An isoleucine on a strand of the target, a putative pre-16S rRNA nuclease from unclassified Spirochaetota, marks the spot where the sheet and a helix of an 87-residue minibinder converge. A phenylalanine lies just beyond it, with a polar loop and a helical surface nearby. All structures and outcomes here are computed, and none has been measured experimentally.

Target sequence: MSACYTNREVYTMPDDVIYHGRYVGIDVGDSRVGVSISDENKTIAFPLAVIERENNSYGFNQIKKLLNEKTIDAFVVGLPVRSDGTLGKQGEKVKKYFNSLKEYFNVEVISWDERYTTVIAKKSLLETRSKLEKRKKAVDDIAAQIILQSYLDHINKK

Starting binder sequence: MSYLERLAREALIGADIAILFEVNGTTYFAAIDKDEDGEASDFNLVYKDSDGKVVVEPLPSSLELLIMMLEALKEKGIIKDYEIEYN

The two are predicted to dock like this:
């Protein structure tokens, strides 16, 4: 944890190429995991995939394939904090996933309080003129993007 | 013109749907092709990174999802607007 993200540290790849790492957003569900990734400029989050968990090892291997050797600066995992500030059952499940993810990838993992993700973005998605079947899939597909975009907005603007 | 830049340009020219937007002075192009059934299936994002190199990223997305994302970015003021072209 402490090795990665000092205010002056940028890890570069060897040779003359400077690779800028990506942030990866994670939305942990009961049976599926949403994955998003930042652009190289760390300004926009894009939805990447929704994968089956099966077990964590299978899911992590699928995430590794999706990332395709890109340099990752951190995972950003949405943490469903209740309005009273407690984690509840879902929050505890996510915390376990968080620890497993950190261990598997050996990369910084950031918990991001989902209260920072805007309810307005979810409402806008639900209120689009797009129809019901596409809406259900779109909500699953975009959840990780909303989480990561909220984090990117926070670190880029304040 | 580099090989990657030529590929990006060819993808945009041949796209069934193209979406253009700008963030912090960087232009992003989404090139979307349709499959044999007329469904949007191949999504590629093209932009320049901070070093000025062209990036082409395949995105497993739907047109509806991309539009919803862009509307959210517009509502937040991250982008001013976006343009869609259908061919």

The isoleucine is target Ile44 and the phenylalanine is target Phe46. Every substitution is made in the binder, and the starting design is the first running best.

## Design 1: positions 21 and 76

The pair p.Phe21Thr/p.Lys76Tyr is predicted to be very harmful. In the running best, binder Phe21 on strand 1 rests against target Ile44, and binder Lys76 on helix 2 forms a salt bridge with target Asp153. The variant cannot be placed reliably. Losing the ring, the charge or both could be responsible.

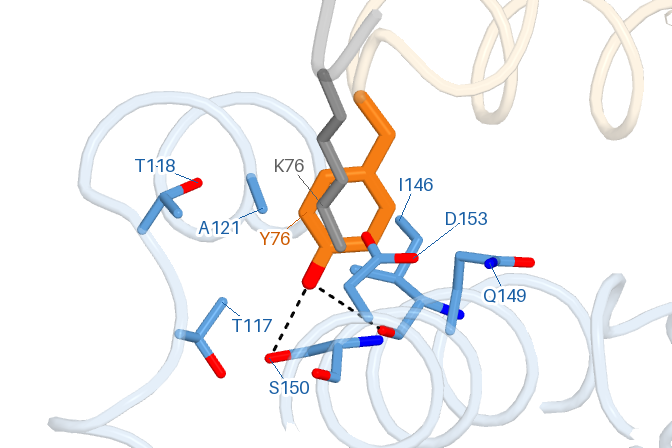
Binder p.Lys76Tyr beside target Gln149, Ser150 and Asp153, with the old side chain gray, the new one orange and target residues blue. Dashes in these pictures mark polar contacts in a single prediction; only those that persist from model to model count as bonds in the text.

## Design 2: position 68

The substitution p.Met68Ala is predicted to be harmless, but brings no gain and is not kept. From helix 2, the methionine reaches target Leu125, Thr128, Ala138 and Ile142. Alanine still meets Leu125 and Ile142, which suggests that a small nonpolar group is enough here.

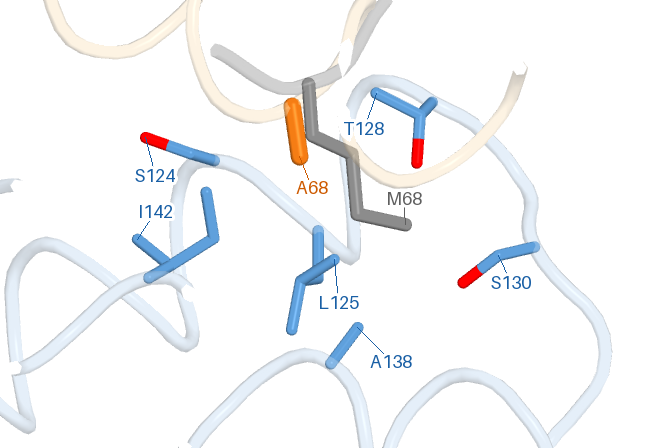
Binder p.Met68Ala among target Leu125, Thr128, Ala138 and Ile142.

## Design 3: positions 23 and 45

With p.Val23Leu/p.Leu45Met, predicted binding is much weaker. Binder Val23 on strand 1 originally touches target Ile44, while binder Leu45 on strand 3 lies against target Phe46. No dependable binding arrangement emerges. Both replacements remain hydrophobic, so length or shape may matter at one or both sites.

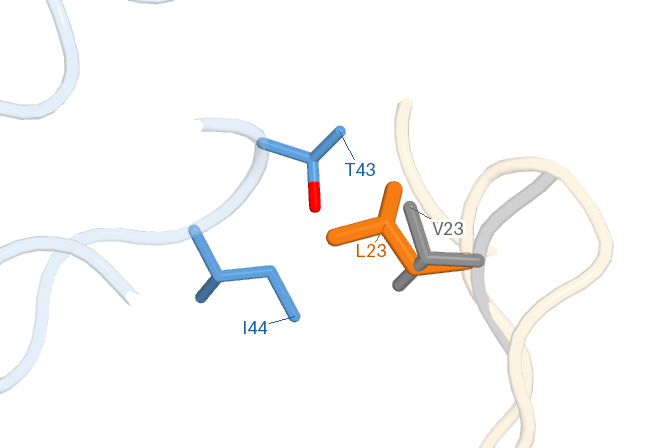
Binder p.Val23Leu, overlaid on the earlier design's pose, near target Thr43 and Ile44.

## Design 4: positions 64 and 65

The design carrying p.Glu64Tyr/p.Leu65Phe comes out behind in the prediction. On helix 2, binder Glu64 only grazes target Ser130, Lys131 and Lys134, whereas binder Leu65 nestles against target Ala138, Asp141 and Ile142. Adjacent aromatic rings may crowd this surface, but the new geometry is too uncertain to tell.

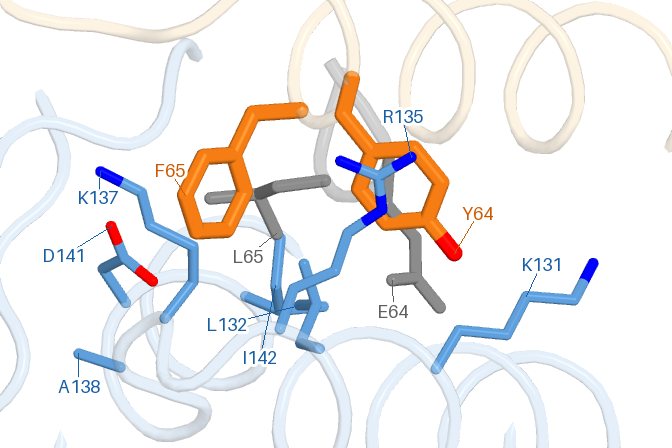
Binder p.Glu64Tyr/p.Leu65Phe facing target Lys131, Ala138, Asp141 and Ile142.

## Design 5: position 50

Predicted binding is essentially unchanged by p.Ser50Thr, so serine stays. This binder loop residue hydrogen-bonds to target Asn41 through its backbone, which threonine does too. An added hydrogen bond to target His20 brings no evident benefit.

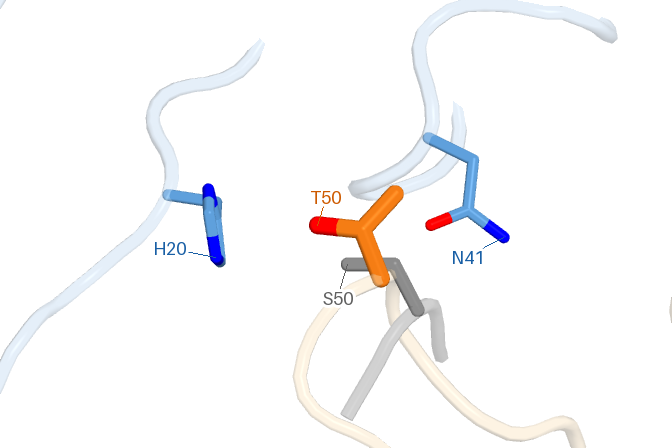
Binder p.Ser50Thr next to target His20 and Asn41.

## Design 6: positions 69 and 73

The combination p.Met69Ala/p.Leu73Met is computed to be unfavorable. In helix 2 of the running best, Met69 contacts target Phe46 and Gln145, and binder Leu73 contacts target Ile44 and Gln149. Shortening one side chain and unbranching the other may loosen this packing. The variant's placement is unresolved, and neither change can be singled out.

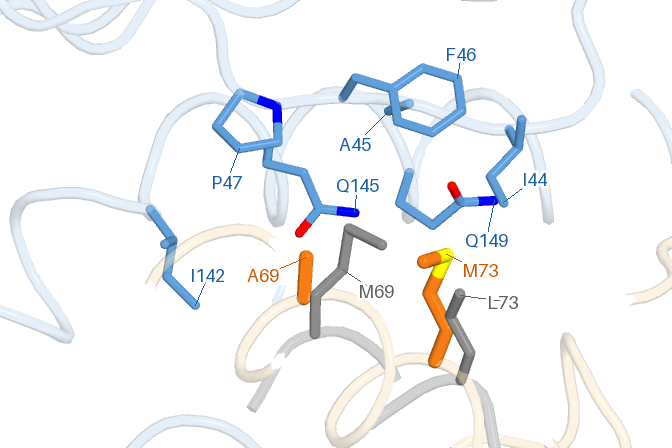
Binder p.Met69Ala/p.Leu73Met with target Ile44, Phe46, Gln145 and Gln149.

## Design 7: positions 47 and 68

Introducing p.Tyr47Trp/p.Met68Glu puts the design far behind in the prediction. Binder Tyr47 on strand 3 normally lies on target Asp39 and hydrogen-bonds to the backbone of target Glu40. Tryptophan is bulkier and lacks the hydroxyl, while glutamate brings charge toward the nonpolar target Leu125 and Ile142. Either could explain why no trustworthy complex results.

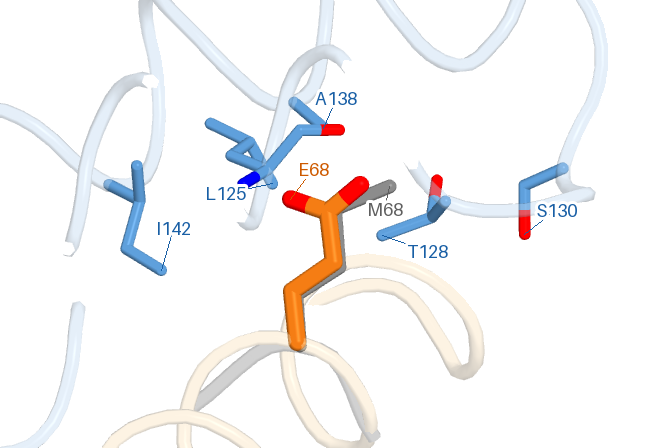
Binder p.Met68Glu, superimposed on the earlier design's pose, near target Leu125, Thr128 and Ile142.

## Design 8: positions 57 and 64

Together, p.Glu57Ser/p.Glu64Asp are computed to be strongly unfavorable. Serine cannot reproduce the salt bridge from binder Glu57 on strand 4 to target Arg22, while aspartate shortens a side chain at the fringe of the interface. The lost bridge seems the likelier cause, though it is not tested alone and the new contacts are uncertain.

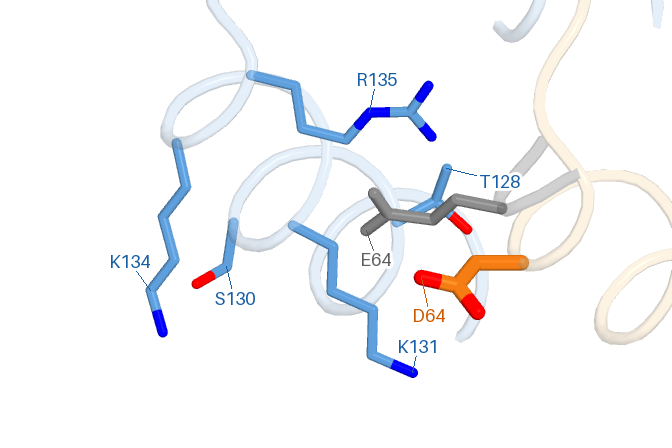
Binder p.Glu64Asp alongside target Ser130, Lys131 and Lys134.

## Design 9: positions 65 and 78

Predicted binding is weaker with p.Leu65Phe/p.Ile78Leu. Binder Ile78, in a loop, originally just brushes target Gln149 and Asp153, and the variant has no well-defined position on the target. As in design 4, phenylalanine replaces the leucine facing target Ala138 and Ile142, hinting that the ring fits poorly there, although both designs carry another change.

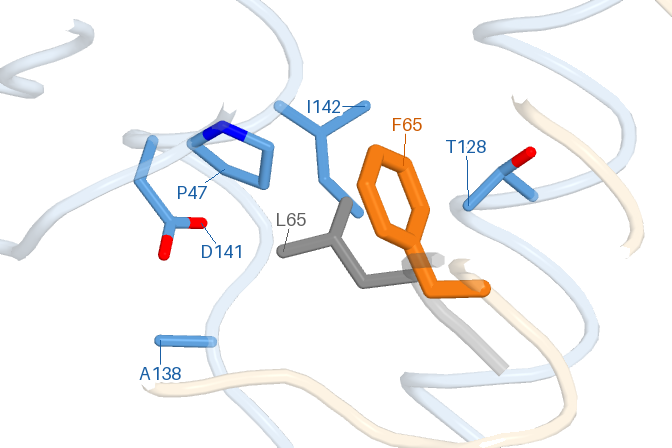
Binder p.Leu65Phe near target Pro47, Ala138, Asp141 and Ile142.

## Design 10: positions 64 and 68

The pair p.Glu64Gln/p.Met68Leu is predicted to be harmful. The binder shifts, leaving its Gln64 skimming target Thr128 and Leu132. Binder Leu68 keeps target Leu125 and Thr128 but loses Ala138 and Ile142, and binder Leu65 parts from target Asp141. Leucine's branching or the loss of negative charge near target lysines may drive the movement.

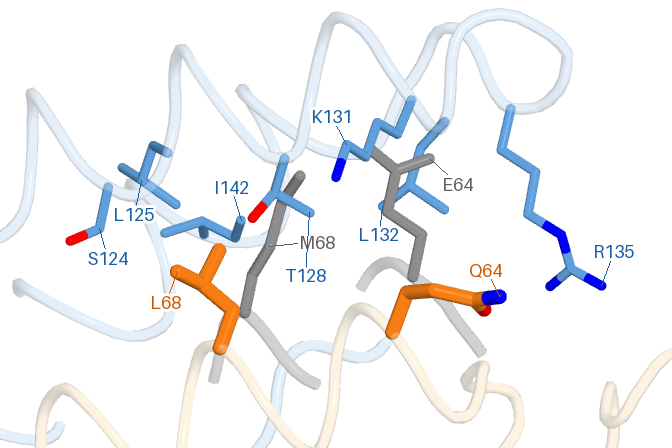
Binder p.Glu64Gln/p.Met68Leu with target Leu125, Thr128, Leu132 and Ile142.

## Design 11: position 21

On its own, p.Phe21Leu makes predicted binding much weaker. The ring that covers target Ile44 is gone, and the binder no longer docks convincingly. Since leucine is also hydrophobic, the ring's size or flatness probably matters, either for that contact or for supporting the binder's fold.

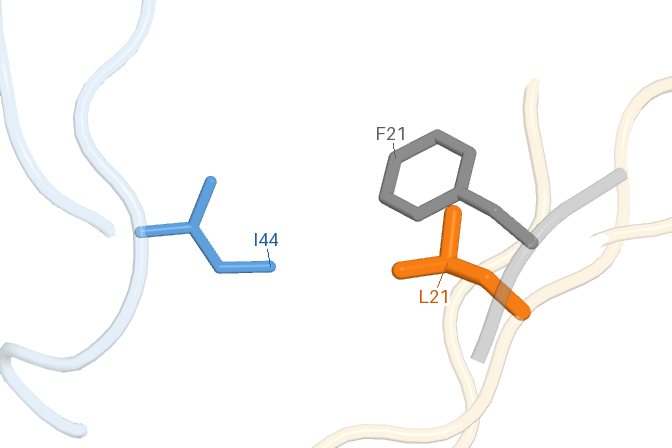
Binder p.Phe21Leu beside target Ile44.

## Design 12: position 49

With p.Asp49Asn, the design comes out far ahead in the prediction and becomes the running best. Binder Asp49 on strand 3 sits close to target Glu40, a like charge. Asparagine, similar in size but neutral, hydrogen-bonds to that glutamate and touches target His20. Binder Tyr47 also gains contact with target Glu40, and binder Phe43 with target Phe46, although helix 2 gives up some packing. Turning repulsion into a hydrogen bond plausibly explains the gain.

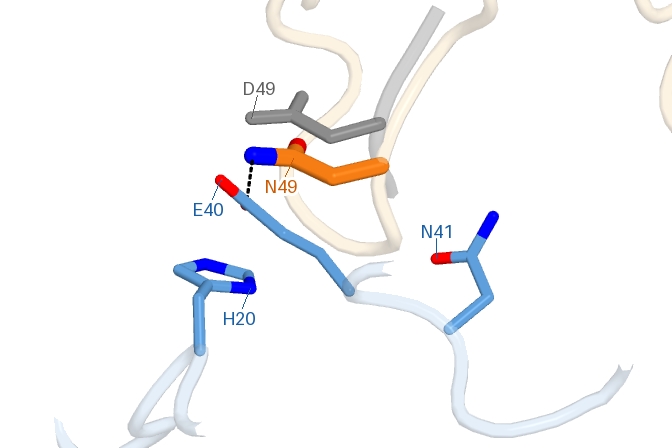
Binder p.Asp49Asn among target His20, Glu40 and Asn41.

## Design 13: positions 55 and 76

Added to the new running best, p.Val55Tyr/p.Lys76Gln is computed to be highly unfavorable. Binder position 55 on strand 4 touches target Glu40 with either side chain. Binder Gln76, however, trades the salt bridge to target Asp153 for contact with target Ile120 and Ala121, and the binder moves. This echoes design 1 in suggesting a role for the positive charge, without isolating it.

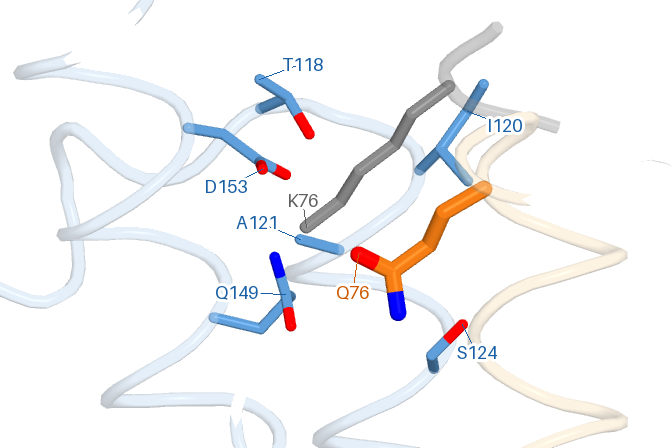
Binder p.Lys76Gln with target Ile120, Ala121 and Asp153.

## Design 14: position 51

The charge reversal p.Asp51Lys is predicted to be harmful. From a binder loop, Asp51 leans on target His20 and hydrogen-bonds to it, whereas lysine hardly reaches it. Farther away, binder Phe21 loses target Ile44. A short hydrogen-bond acceptor appears to suit the histidine better than a long cation.

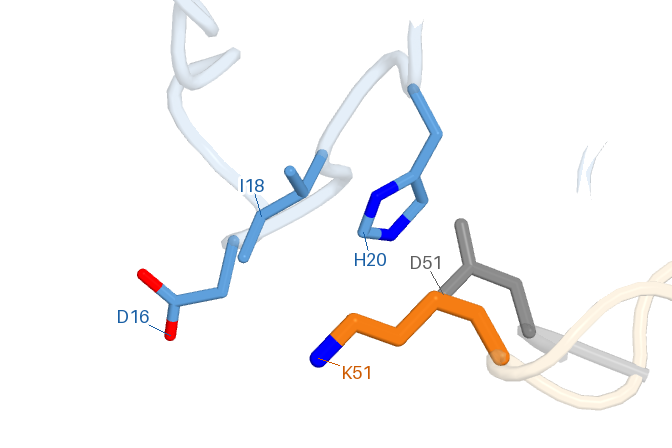
Binder p.Asp51Lys near target Asp16, Ile18 and His20.

## Design 15: position 28

The prediction places p.Tyr28Asn far behind the running best. Binder Tyr28 on strand 2 hydrogen-bonds to target Asp39, Asn41 and Thr43 while pressing against target Asp39 and Ile44. With asparagine, no reliable complex is modelled. It is polar but probably too short to replace a ring that both packs and delivers a hydroxyl to the loop.

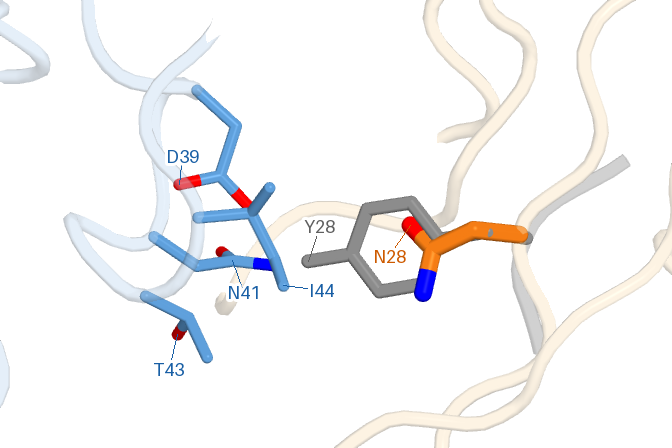
Binder p.Tyr28Asn facing target Asp39, Asn41, Thr43 and Ile44.

## Design 16: positions 45 and 76

Predicted binding is far weaker for p.Leu45Arg/p.Lys76Ala. Arginine puts a charge where binder Leu45 meets target Phe46, and alanine cannot pair with target Asp153. The resulting orientation is uncertain, and either change could account for it.

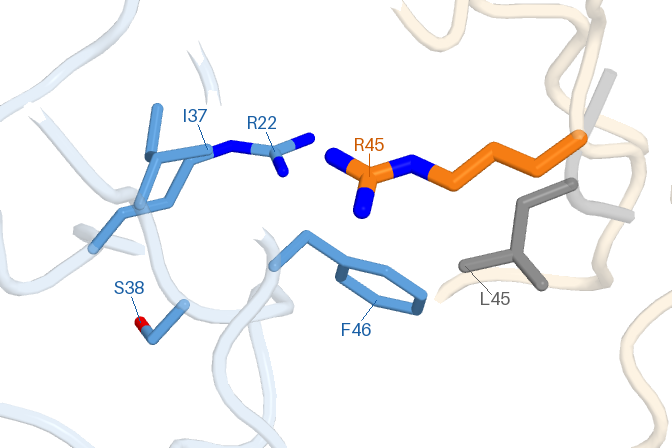
Binder p.Leu45Arg near target Arg22 and Phe46.

## Design 17: positions 45 and 60

The combination p.Leu45Gln/p.Pro60Met is predicted to be very harmful. A polar side chain again replaces the leucine on target Phe46. Methionine replaces a proline that rests on target Leu48 and may stiffen its binder loop. Without a credible model of the complex, these effects remain inferences.

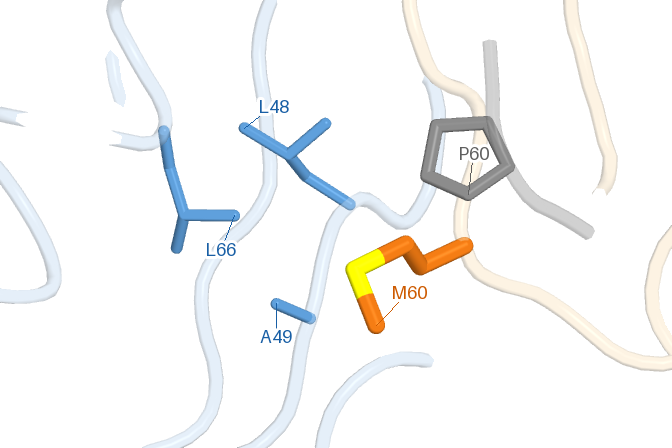
Binder p.Pro60Met beside target Leu48 and Ala49.

## Design 18: positions 69 and 78

The pair p.Met69Ala/p.Ile78Val is predicted to be helpful and is carried forward. Binder Ala69 gives up target Phe46, keeps target Pro47 and makes a backbone hydrogen bond to target Gln145. Binder Phe21 and Leu66 now reach target Phe46, and binder Val78 settles against target Gln149, which isoleucine only grazes. Smaller side chains may allow closer seating. Yet p.Met69Ala also appears in the unfavorable design 6, so context seems to matter and neither substitution earns sole credit.

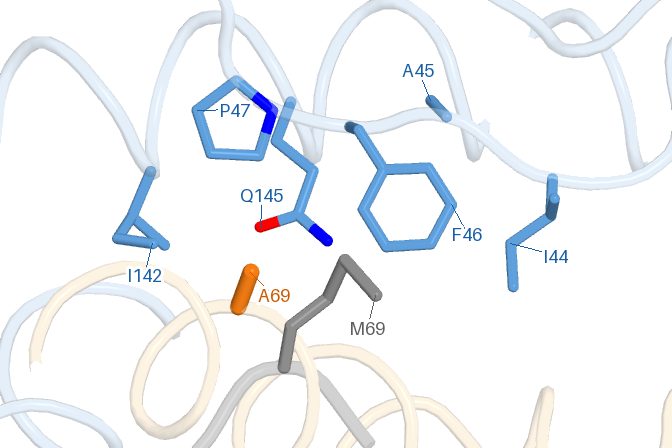
Binder p.Met69Ala with target Phe46, Pro47 and Gln145.

## The resulting binder

The overall best is design 18, which carries p.Asp49Asn/p.Met69Ala/p.Ile78Val. It comes out far ahead of the start in the prediction, with a confidently modelled interface.

Final binder sequence: MSYLERLAREALIGADIAILFEVNGTTYFAAIDKDEDGEASDFNLVYKNSDGKVVVEPLPSSLELLIMALEALKEKGVIKDYEIEYN

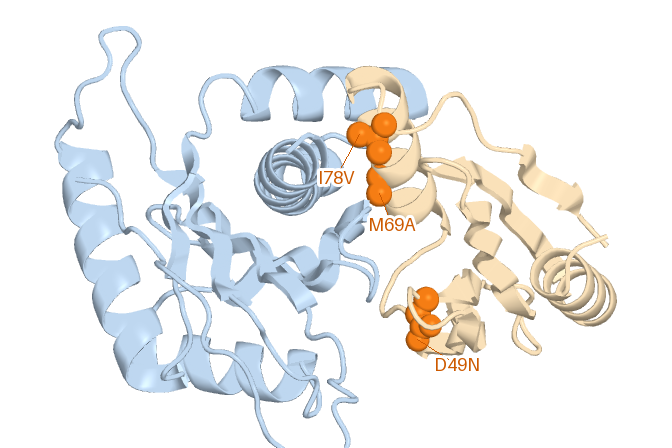
The whole final complex, with the target pale blue, the binder pale orange and side chains that differ from the start as orange spheres.

## What the predictions favor

Along the target's Ile44 and Phe46 strand, the predictions favor closely fitted hydrophobic groups, above all binder Phe21, where even leucine falls short. At the neighboring polar loop they favor binder Tyr28 for packing and hydrogen bonding, and neutral Asn49 instead of an acid beside target Glu40. Opposite target His20, binder Asp51 is preferred to lysine.

Paired substitutions give less direct support for keeping binder Leu45, Tyr47, Pro60, Leu65 and Leu73, along with the salt bridges from binder Glu57 to target Arg22 and binder Lys76 to target Asp153. Binder position 68 accepts methionine or alanine, and the smaller Ala69 and Val78 are favored together. The same paired evidence cautions against polar residues at binder position 45, a ring at 65, an acid at 68 and removing the charge at 57 or 76.